# Reading a Binder's Interface, Mutation by Mutation

The surface covered by the binder centres on a target helix that offers leucines, a phenylalanine and a valine, with charged residues among them. Strands beside it add a tyrosine, a leucine, a threonine and a glutamate, and the loops contribute an arginine and prolines. It is a greasy strip with charged and polar edges. The target is Proteophosphoglycan from Alphaproteobacteria, possibly one domain of it, and the binder is a 63-residue miniprotein.

Structures and outcomes here are all computed, not measured, so experiments could show different effects on binding.

Target sequence: MSSNEKTVDLAEKLWTRLRAGKPAGGRHPQICGDIPMSIGRDGTWFYQGGPIGRIELVKLFASVLQRDEEGGHWLVTPAEMARIEVEDVAFIAVELEKTGEGAASVIRFRTNIDQWVELDENHGLRVEHDPETGEPSPYVKLDRGLEARLNRAVFYQLVDMADELKEPETGKMRIGVYSHNQFFEIGTLEAGE

Starting binder sequence: RRRRRRRRRRRSELSDDIDLLLNESISFSEKAILAERALRSPDAPEPDREIFRAFVPLLLRAQ

Here is the predicted structure of the unmutated complex.
């Protein structure tokens, strides 16, 4: 499949998802090739190779950002869909707050563009491990398929507050945090092997 | 007599226009009108205007 055919297919799937069962019009926005915009690993946005320093501009482009099912990132309006390059994820979680106690506590993260997200059923955690070093890369799920990677300080705060949950059947230890009465796993320890 | 010279810079018209564009209660057609006006404003520093100019066509083609 040519890259252009794959791009159109991804755009159509993304547009269908955004309409979420709303059968209006039936045509997608115009697909305009790549825009010379990128997001670096540290969350810096670039336009034509230069960093975007005004946070309001970053927020503006972020307001129309979507992530497709294959991890591609798009600026999407009713008029156009334009792809941008993202090295890892679109956002960085730079602050953590917790309110309440126990399982009913609420954990929330602030991104590098000053958005807050609560850790809950719709905004869960995933942790990837480097296959060679085992080093964790933790991510929180956001809306529109987007994600934020927790910076090191935020991840260490999360680990410092983690609970251990022993599975009765296996003795396996799950390490994680509670938010909104849900347990969000960040790691495991193998039972007595 | 030292004033707080280090305070945050006075917001430009572009920053105010962007804040309006981020307002979710404004309709898409209203956003397009505001974006077109902001495109004509001379007040923002030139690099920021160039970046904003890249955003505006995404809205205006919907017309």
């Amino acid at each position: 499949m040519s890259s252009n055919e794959k791009t159109v297919d991804l755009a159509e799937k993304l547009w269908t998802r955004l309409r979420a069962g709303k059968p209006a019009g039936g045509r997608h926005p115009q697909i305009c090739g790549d825009i010379p915009m990128s997001i670096g690993r540290d969350g810096t946005w670039f336009y034509q190779g230069g960093p975007i320093g005004r946070i309001e501009l970053v927020k503006l482009f972020a307001s129309v950002l979507q992530r497709d099912e294959e991890g591609g990132h798009w600026l999407v309006t009713p008029a156009e869909m334009a792809r941008i390059e993202v090295e890892d994820v679109a956002f960085i979680a730079v602050e953590l707050e917790k309110t309440g106690e126990g399982a009913a506590s609420v954990i929330r993260f602030r991104t590098n563009i000053d958005q807050w997200v609560e850790l809950d059923e719709n905004h869960g955690l995933r942790v990837e491990h480097d296959p060679e070093t085992g080093e964790p890369s933790p991510y929180v799920k956001l809306d529109r398929g987007l994600e934020a990677r927790l910076n090191r300080a935020v991840f260490y705060q999360l680990v410092d507050m983690a609970d251990e949950l022993k599975e009765p059947e296996t003795g396996k230890m799950r390490i994680g945090v509670y938010s909104h009465n849900q347990f969000f796993e960040i790691g495991t320890l193998e039972a007595g092997e | 007599r030292r004033r707080r010279r280090r305070r945050r810079r006075r917001r430009s018209e572009l920053s105010d226009d962007i804040d309006l564009l981020l307002n979710e209660s404004i309709s898409f057609s209203e956003k397009a009108i505001l974006a077109e006006r902001a495109l004509r404003s001379p007040d923002a520093p030139e690099p920021d205007r160039e970046i904003f100019r890249a955003f505006v066509p995404l809205l205006l083609r919907a017309q």

In the starting model, binder helices 1 and 3 do most of the work. Ile18, Leu22, Ile51, Phe52, Phe55 and Leu58 cover the target's greasy strip, while the binder's Asp48 forms a salt bridge with the target's Arg54. This design is the first incumbent.

## F28L + F55Y

What happens when Phe28 in helix 2 becomes leucine and Phe55 in helix 3 becomes tyrosine?

The modelled interface deteriorates severely, and the incumbent stays. Phe28 lies against the target's Thr77 and Pro78, and Phe55 against its Leu60, Phe61 and Val64. With both mutations, the model no longer settles on a dependable arrangement. Tyrosine's hydroxyl may suit the greasy surface around position 55 poorly, but the round cannot separate the two changes.

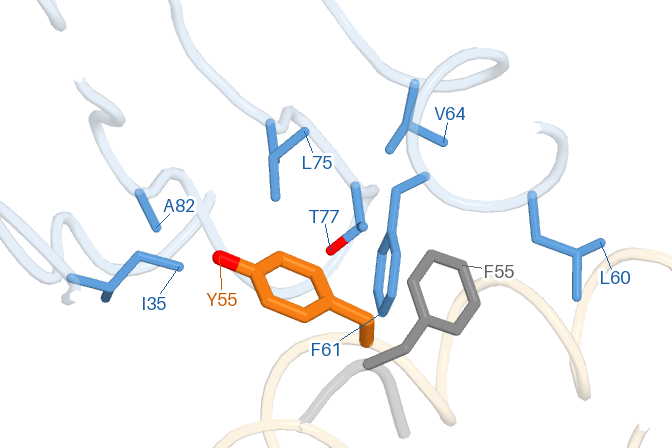
Close-up of F55Y, old side chain gray and new one orange, with target residues including Leu60, Phe61 and Val64 in blue. Only one of the repeated predictions is pictured each time, with dashes for its possible hydrogen bonds; some don't hold up in repeat predictions, and the text doesn't count them.

## R11S + F28Y

Arg11, in the loop before helix 1, becomes serine, and Phe28 becomes tyrosine. How does the pair compare with the starting design?

Predicted affinity is higher, by a clear margin, and both mutations carry forward. Arg11 gives up a salt bridge with the target's Glu56, and Ser11 makes only slight contact with the target's Arg54. Tyr28 still rests on the target's Thr77 and Pro78, perhaps because it keeps an aromatic ring. These contacts do not explain the gain, and the credit stays shared.

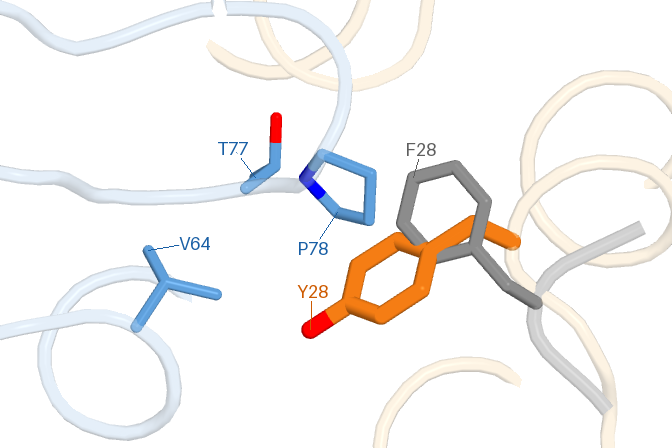
Close-up of F28Y with the target's Val64, Thr77 and Pro78.

## L22M + P47R

What if Leu22 in helix 1 becomes methionine while Pro47 in helix 3 becomes arginine?

This pair is predicted to bind much better than the incumbent, and it replaces it. Met22 keeps the contacts with the target's Lys59 and Leu60. Pro47 has no lasting contact, whereas the Arg47 side chain hydrogen-bonds to the backbone of the target's Tyr47 and Gly50. Elsewhere, Ser12 gains a hydrogen bond to the target's Arg54, while Tyr28 loses its contacts with Thr77 and Pro78. Arginine's polar reach probably helps, though the two mutations arrive together.

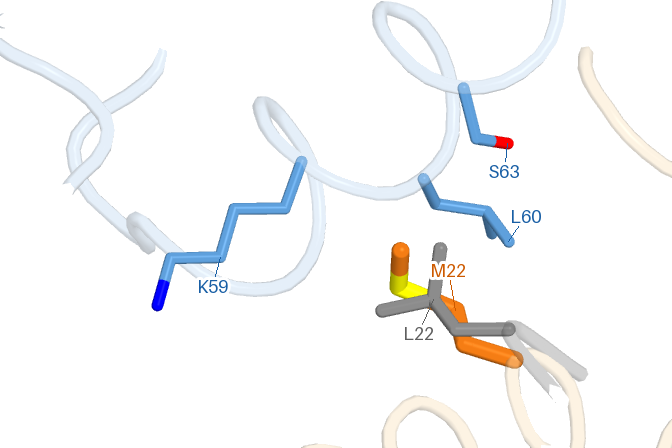
Close-up of L22M with the target's Lys59, Leu60 and Ser63.

## E50W + R61M

Glu50 sits in helix 3 and Arg61 in the loop near the end of the chain. What follows if they become tryptophan and methionine?

Predicted affinity is far lower, so neither change is kept. In the incumbent, Glu50 lies along the target's Tyr47, and Arg61 has only a glancing contact with the target's Ala79. The altered binder has no reliable modelled placement. Tryptophan's much greater bulk may be hard to fit, but the blame cannot be divided.

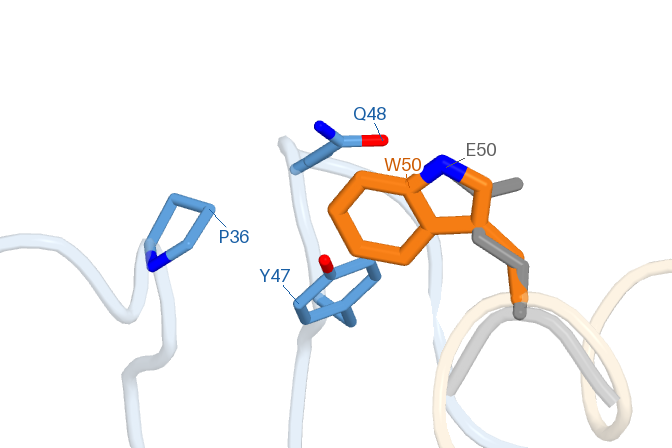
Close-up of E50W, laid onto the earlier design's pose, with the target's Pro36, Tyr47 and Gln48.

## L14K

Can Leu14, in helix 1, be exchanged for lysine?

The mutation is predicted to be highly damaging, and the incumbent holds. Leu14 rests against the target's Arg54. With Lys14 the model loses its firm placement on the target. A likely reason is charge: lysine brings a second positive group towards an arginine.

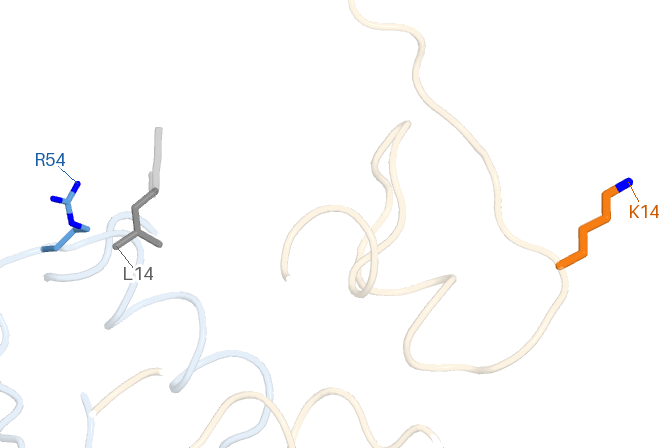
Close-up of L14K, laid onto the earlier design's pose, with the target's Arg54.

## S12E

Ser12, just ahead of helix 1, hydrogen-bonds to the target's Arg54. What does glutamate do in its place?

It is expected to reduce affinity greatly, and serine remains. Glu12 makes no lasting contact with the target, and Leu58 also loses its contact with the target's Thr77. Opposite charges might suggest a good match with Arg54, but the model shows no such pairing. The lost hydrogen bond fits the decline without fully accounting for it.

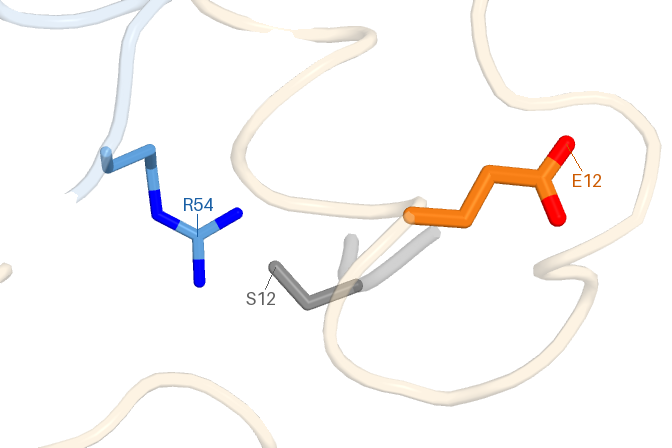
Close-up of S12E with the target's Arg54.

## I51F + R61M

Ile51 is in the middle of helix 3. What is the effect of phenylalanine there, together with methionine at position 61?

The modelled interface deteriorates sharply, and both mutations are dropped. Ile51 touches four target residues: Tyr47, Ile52, Leu57 and Phe61. After the double change, no trustworthy arrangement remains. The larger aromatic ring may not fit among these neighbours, although R61M could also contribute.

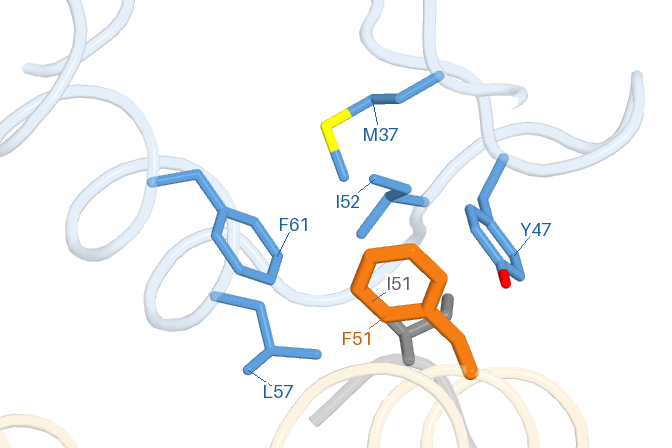
Close-up of I51F with target residues including Tyr47, Ile52, Leu57 and Phe61.

## I18T + A54L

Here Ile18 in helix 1 becomes threonine and Ala54 in helix 3 becomes leucine. Does the binder hold its position?

It does not: the binder shifts on the target, and it is predicted to bind far worse than the incumbent. Ile18 covers the target's Glu56, Leu57 and Leu60, while Thr18 meets only Lys59. Leu54 keeps the alanine's contact with the target's Tyr47. Hydrogen bonds from Ser12 and Ser15 to the target's Arg54 vanish. Threonine's smaller greasy surface is a plausible factor, but this pair alone does not settle it.

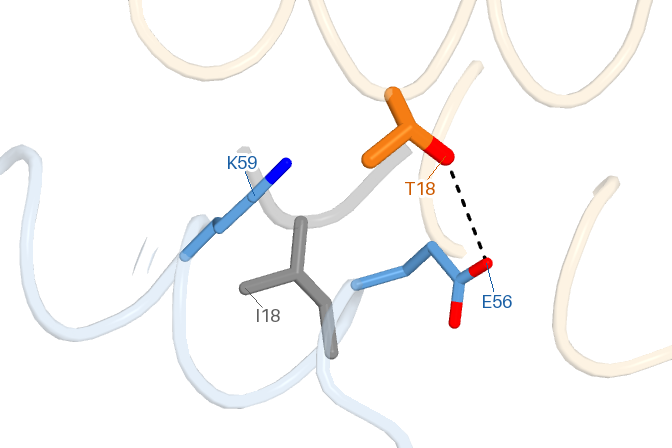
Close-up of I18T, the old binder laid onto the new pose, with the target's Glu56 and Lys59.

## A54L

What does leucine at position 54 do by itself?

On its own it is predicted to be strongly damaging, so alanine stays. The contacts seem to say otherwise: Leu54 keeps the target's Tyr47 and adds its Phe61, and the binder's Glu50 gains a hydrogen bond to Tyr47. Leucine's extra bulk may carry a cost elsewhere, but the listed contacts do not reveal one.

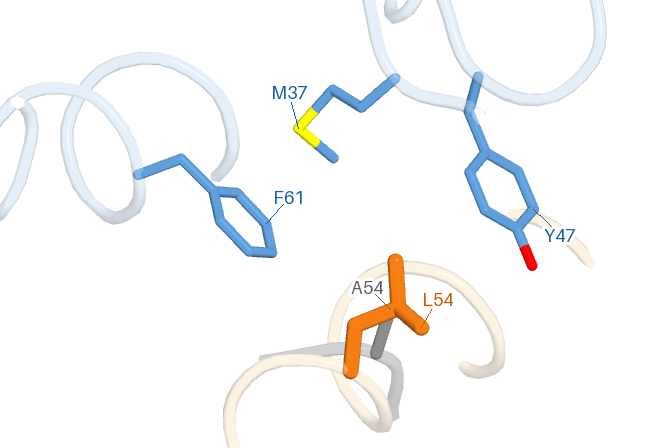
Close-up of A54L with the target's Met37, Tyr47 and Phe61.

## M22K

Met22 lies over the target's Lys59 and Leu60. Would lysine serve there?

Predicted affinity is much lower, and methionine is retained. The model with Lys22 gives no dependable view of the interface. Like charges offer a simple explanation, since the new lysine would face the target's Lys59.

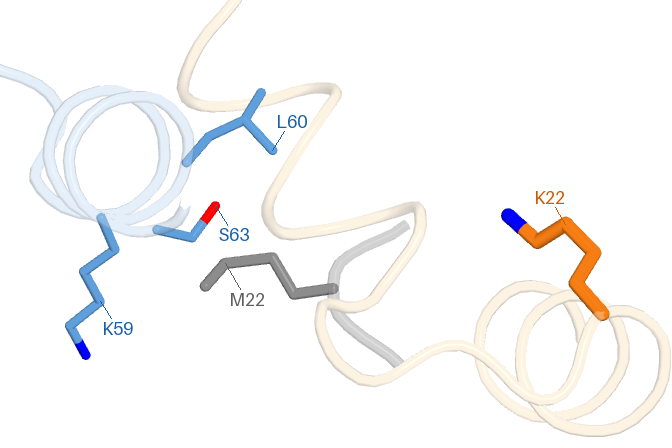
Close-up of M22K, laid onto the earlier design's pose, with the target's Lys59, Leu60 and Ser63.

## A44E + A62E

Two loop alanines, 44 and 62, both become glutamate. What does the added negative charge bring?

The pair is expected to reduce affinity severely, leaving the incumbent in place. Glu44 does form a salt bridge with the target's Arg54, where Ala44 has only a slight contact. Position 62 makes no lasting contact before or after. Meanwhile Ser15 loses its hydrogen bond to the target's Glu56, and Leu58 its contact with Thr77. These losses may outweigh the new salt bridge, but the contacts do not show which mutation is responsible.

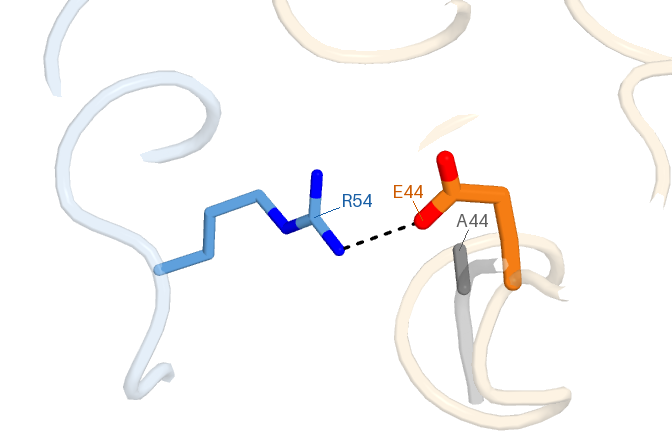
Close-up of A44E with the target's Arg54.

## E50W + A54S

Tryptophan at position 50 is now paired with serine at position 54. How does this combination fare?

It is predicted to bind far worse than the incumbent, and both original residues remain. Glu50 and Ala54 each lie against the target's Tyr47, and with the pair changed the model cannot place the binder firmly. Tryptophan's size may again be a difficulty, but serine's part is unresolved.

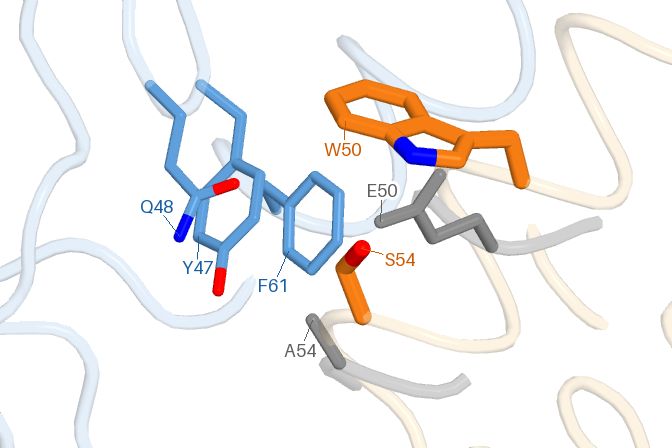
Close-up of E50W + A54S with the target's Tyr47, Gln48 and Phe61.

## I51L

Isoleucine and leucine have the same number of atoms. Are they interchangeable at position 51?

Not in this model: the modelled interface deteriorates greatly, and Ile51 is kept. Its contacts with the target's Tyr47, Ile52, Leu57 and Phe61 can no longer be traced with confidence. Both side chains are greasy, so the difference in shape is the likelier cause.

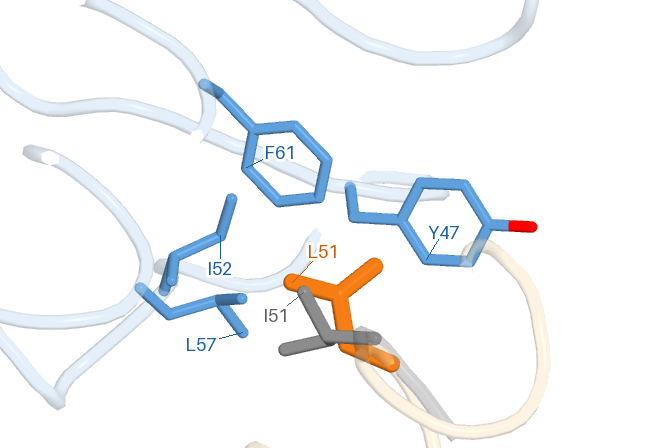
Close-up of I51L with the target's Tyr47, Ile52, Leu57 and Phe61.

## L14R + I18H

What if helix 1 takes arginine at position 14 and histidine at position 18?

Predicted affinity falls steeply, and the incumbent survives. Neither new side chain finds a lasting target contact, so Leu14's contact with Arg54 and Ile18's with Glu56, Leu57 and Leu60 disappear. The binder moves, bringing Tyr28 to the target's Val64 and Lys31 to its Ser63. Replacing two greasy side chains with polar ones plausibly weakens this face, but their shares are unknown.

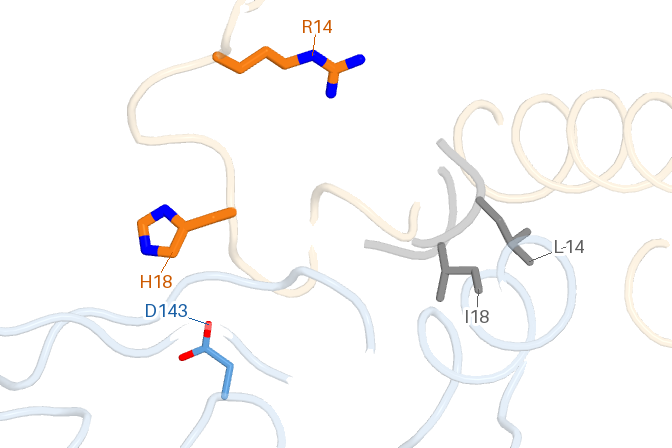
Close-up of L14R + I18H, the old binder laid onto the new pose, with the target's Asp143.

## I18K + A44D

Ile18 becomes lysine and Ala44 aspartate. Can new charges take over here?

The combination is predicted to be very damaging, and it is not adopted. Ile18 covers the target's Glu56, Leu57 and Leu60, and Ala44 only grazes its Arg54. With the new residues, the modelled placement becomes uncertain. A charged lysine probably suits the two leucines poorly, though A44D may matter as well.

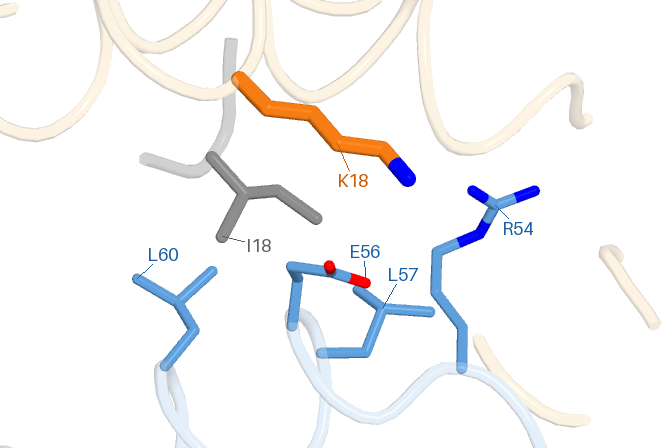
Close-up of I18K, laid onto the earlier design's pose, with the target's Arg54, Glu56, Leu57 and Leu60.

## F52S + L58Y

Both of these residues belong to helix 3. What happens when Phe52 becomes serine and Leu58 tyrosine?

The change is expected to reduce affinity drastically, so the incumbent is unchanged. Phe52 covers the target's Leu57 and Leu60. Leu58 touches its Phe61, Leu75, Thr77 and Glu80, while the Leu58 backbone hydrogen-bonds to Thr77. None of this can be read reliably in the new model. Serine offers far less greasy surface than phenylalanine, a probable but not isolated cause.

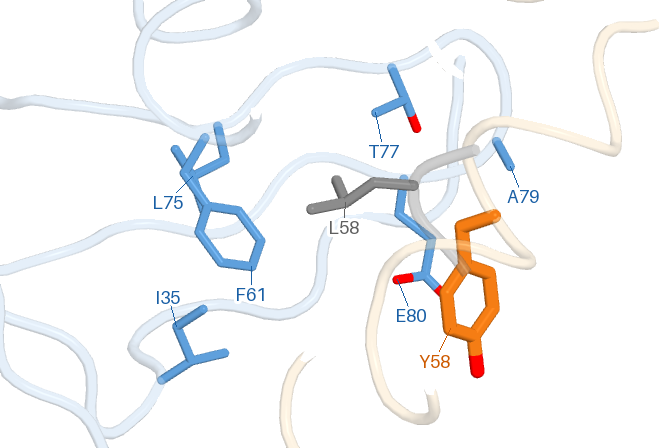
Close-up of L58Y with target residues including Phe61, Leu75, Thr77 and Glu80.

## R47I

Arg47 is part of the incumbent. What if isoleucine replaces it?

The single mutation is predicted to be severely damaging, and arginine stays. The Arg47 side chain hydrogen-bonds to the backbone of the target's Tyr47 and Gly50, and also lies against Gly50. With Ile47 the model loses its clear arrangement. Isoleucine's side chain cannot form hydrogen bonds, which probably explains at least part of the loss.

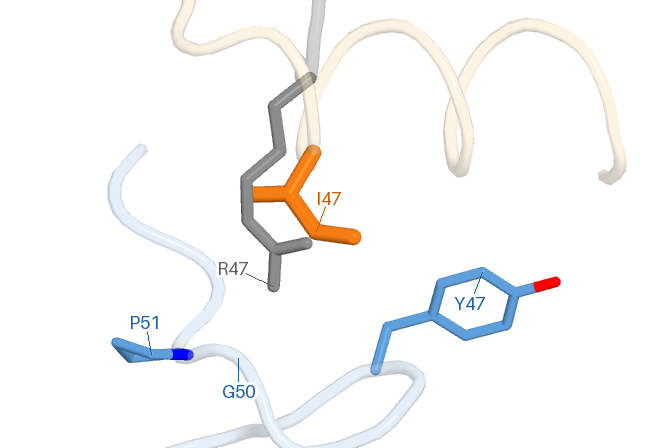
Close-up of R47I with the target's Tyr47, Gly50 and Pro51.

## S15N

Ser15 in helix 1 hydrogen-bonds to the target's Arg54 and Glu56. How does asparagine compare?

It is predicted to be advantageous, a clear but not dramatic improvement, and Asn15 enters the incumbent. The listed contacts are the same before and after: hydrogen bonds to Arg54 and Glu56, and close contact with Glu56. Asparagine's larger polar group may satisfy these charged neighbours better, but the contacts themselves do not show why.

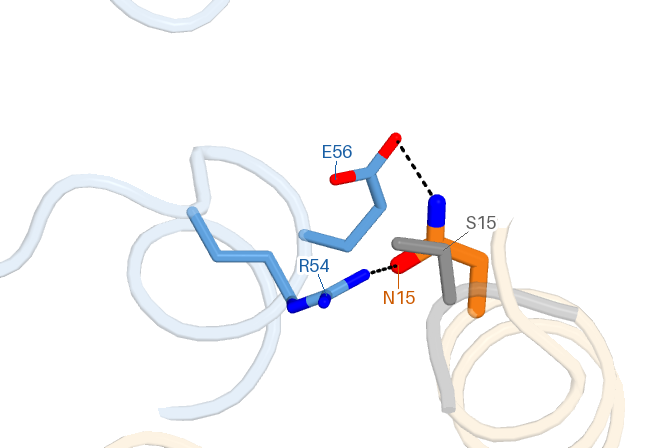
Close-up of S15N with the target's Arg54 and Glu56.

## The final design

The last incumbent is the best overall. It carries R11S + S15N + L22M + F28Y + P47R, and its predicted affinity is far higher than the starting design's.

Final binder sequence: RRRRRRRRRRSSELNDDIDLLMNESISYSEKAILAERALRSPDAPERDREIFRAFVPLLLRAQ

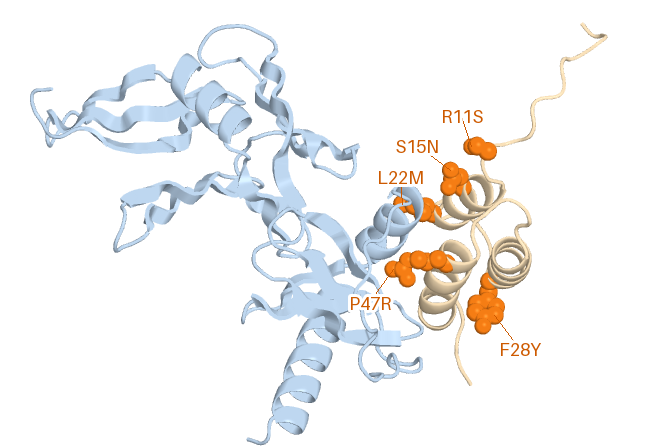
The whole final complex, target pale blue and binder pale orange, with side chains that differ from the start shown as orange spheres.

## What this target wants from a binder

The predictions favor a greasy core facing the target's helix. Ile18, Ile51, Phe52, Phe55 and Leu58 supply it, and every replacement tried at these positions scores far worse. Only I51L is tested alone, so the evidence is firmest for isoleucine at 51. Position 22 accepts leucine or methionine, but not lysine. Leu14 belongs with this group too: lysine there is damaging by itself, beside the target's Arg54.

Around that core, the predictions favor well-placed polar groups. Arg47 reaches the target's backbone, and losing it to isoleucine is costly. Position 15 favors asparagine over serine, next to Arg54 and Glu56. Ser12 is better left small than turned into glutamate. Asp48 holds a salt bridge with Arg54, but no round varies it.

Size matters as well. Ala54 should not become leucine, even though leucine adds contacts. Tryptophan at 50 appears only in failing pairs, so caution there is reasonable but unproven. The same doubt covers R61M and the acidic changes at 44 and 62. Tyr28 and Ser11 arrive together in a better design, so their separate value is unknown.

The broader lesson is that an added contact, even a salt bridge, does not guarantee a better predicted interface. What the predictions favor is keeping the greasy core intact, matching polar groups at its edge, and avoiding extra positive charge near Arg54 and Lys59.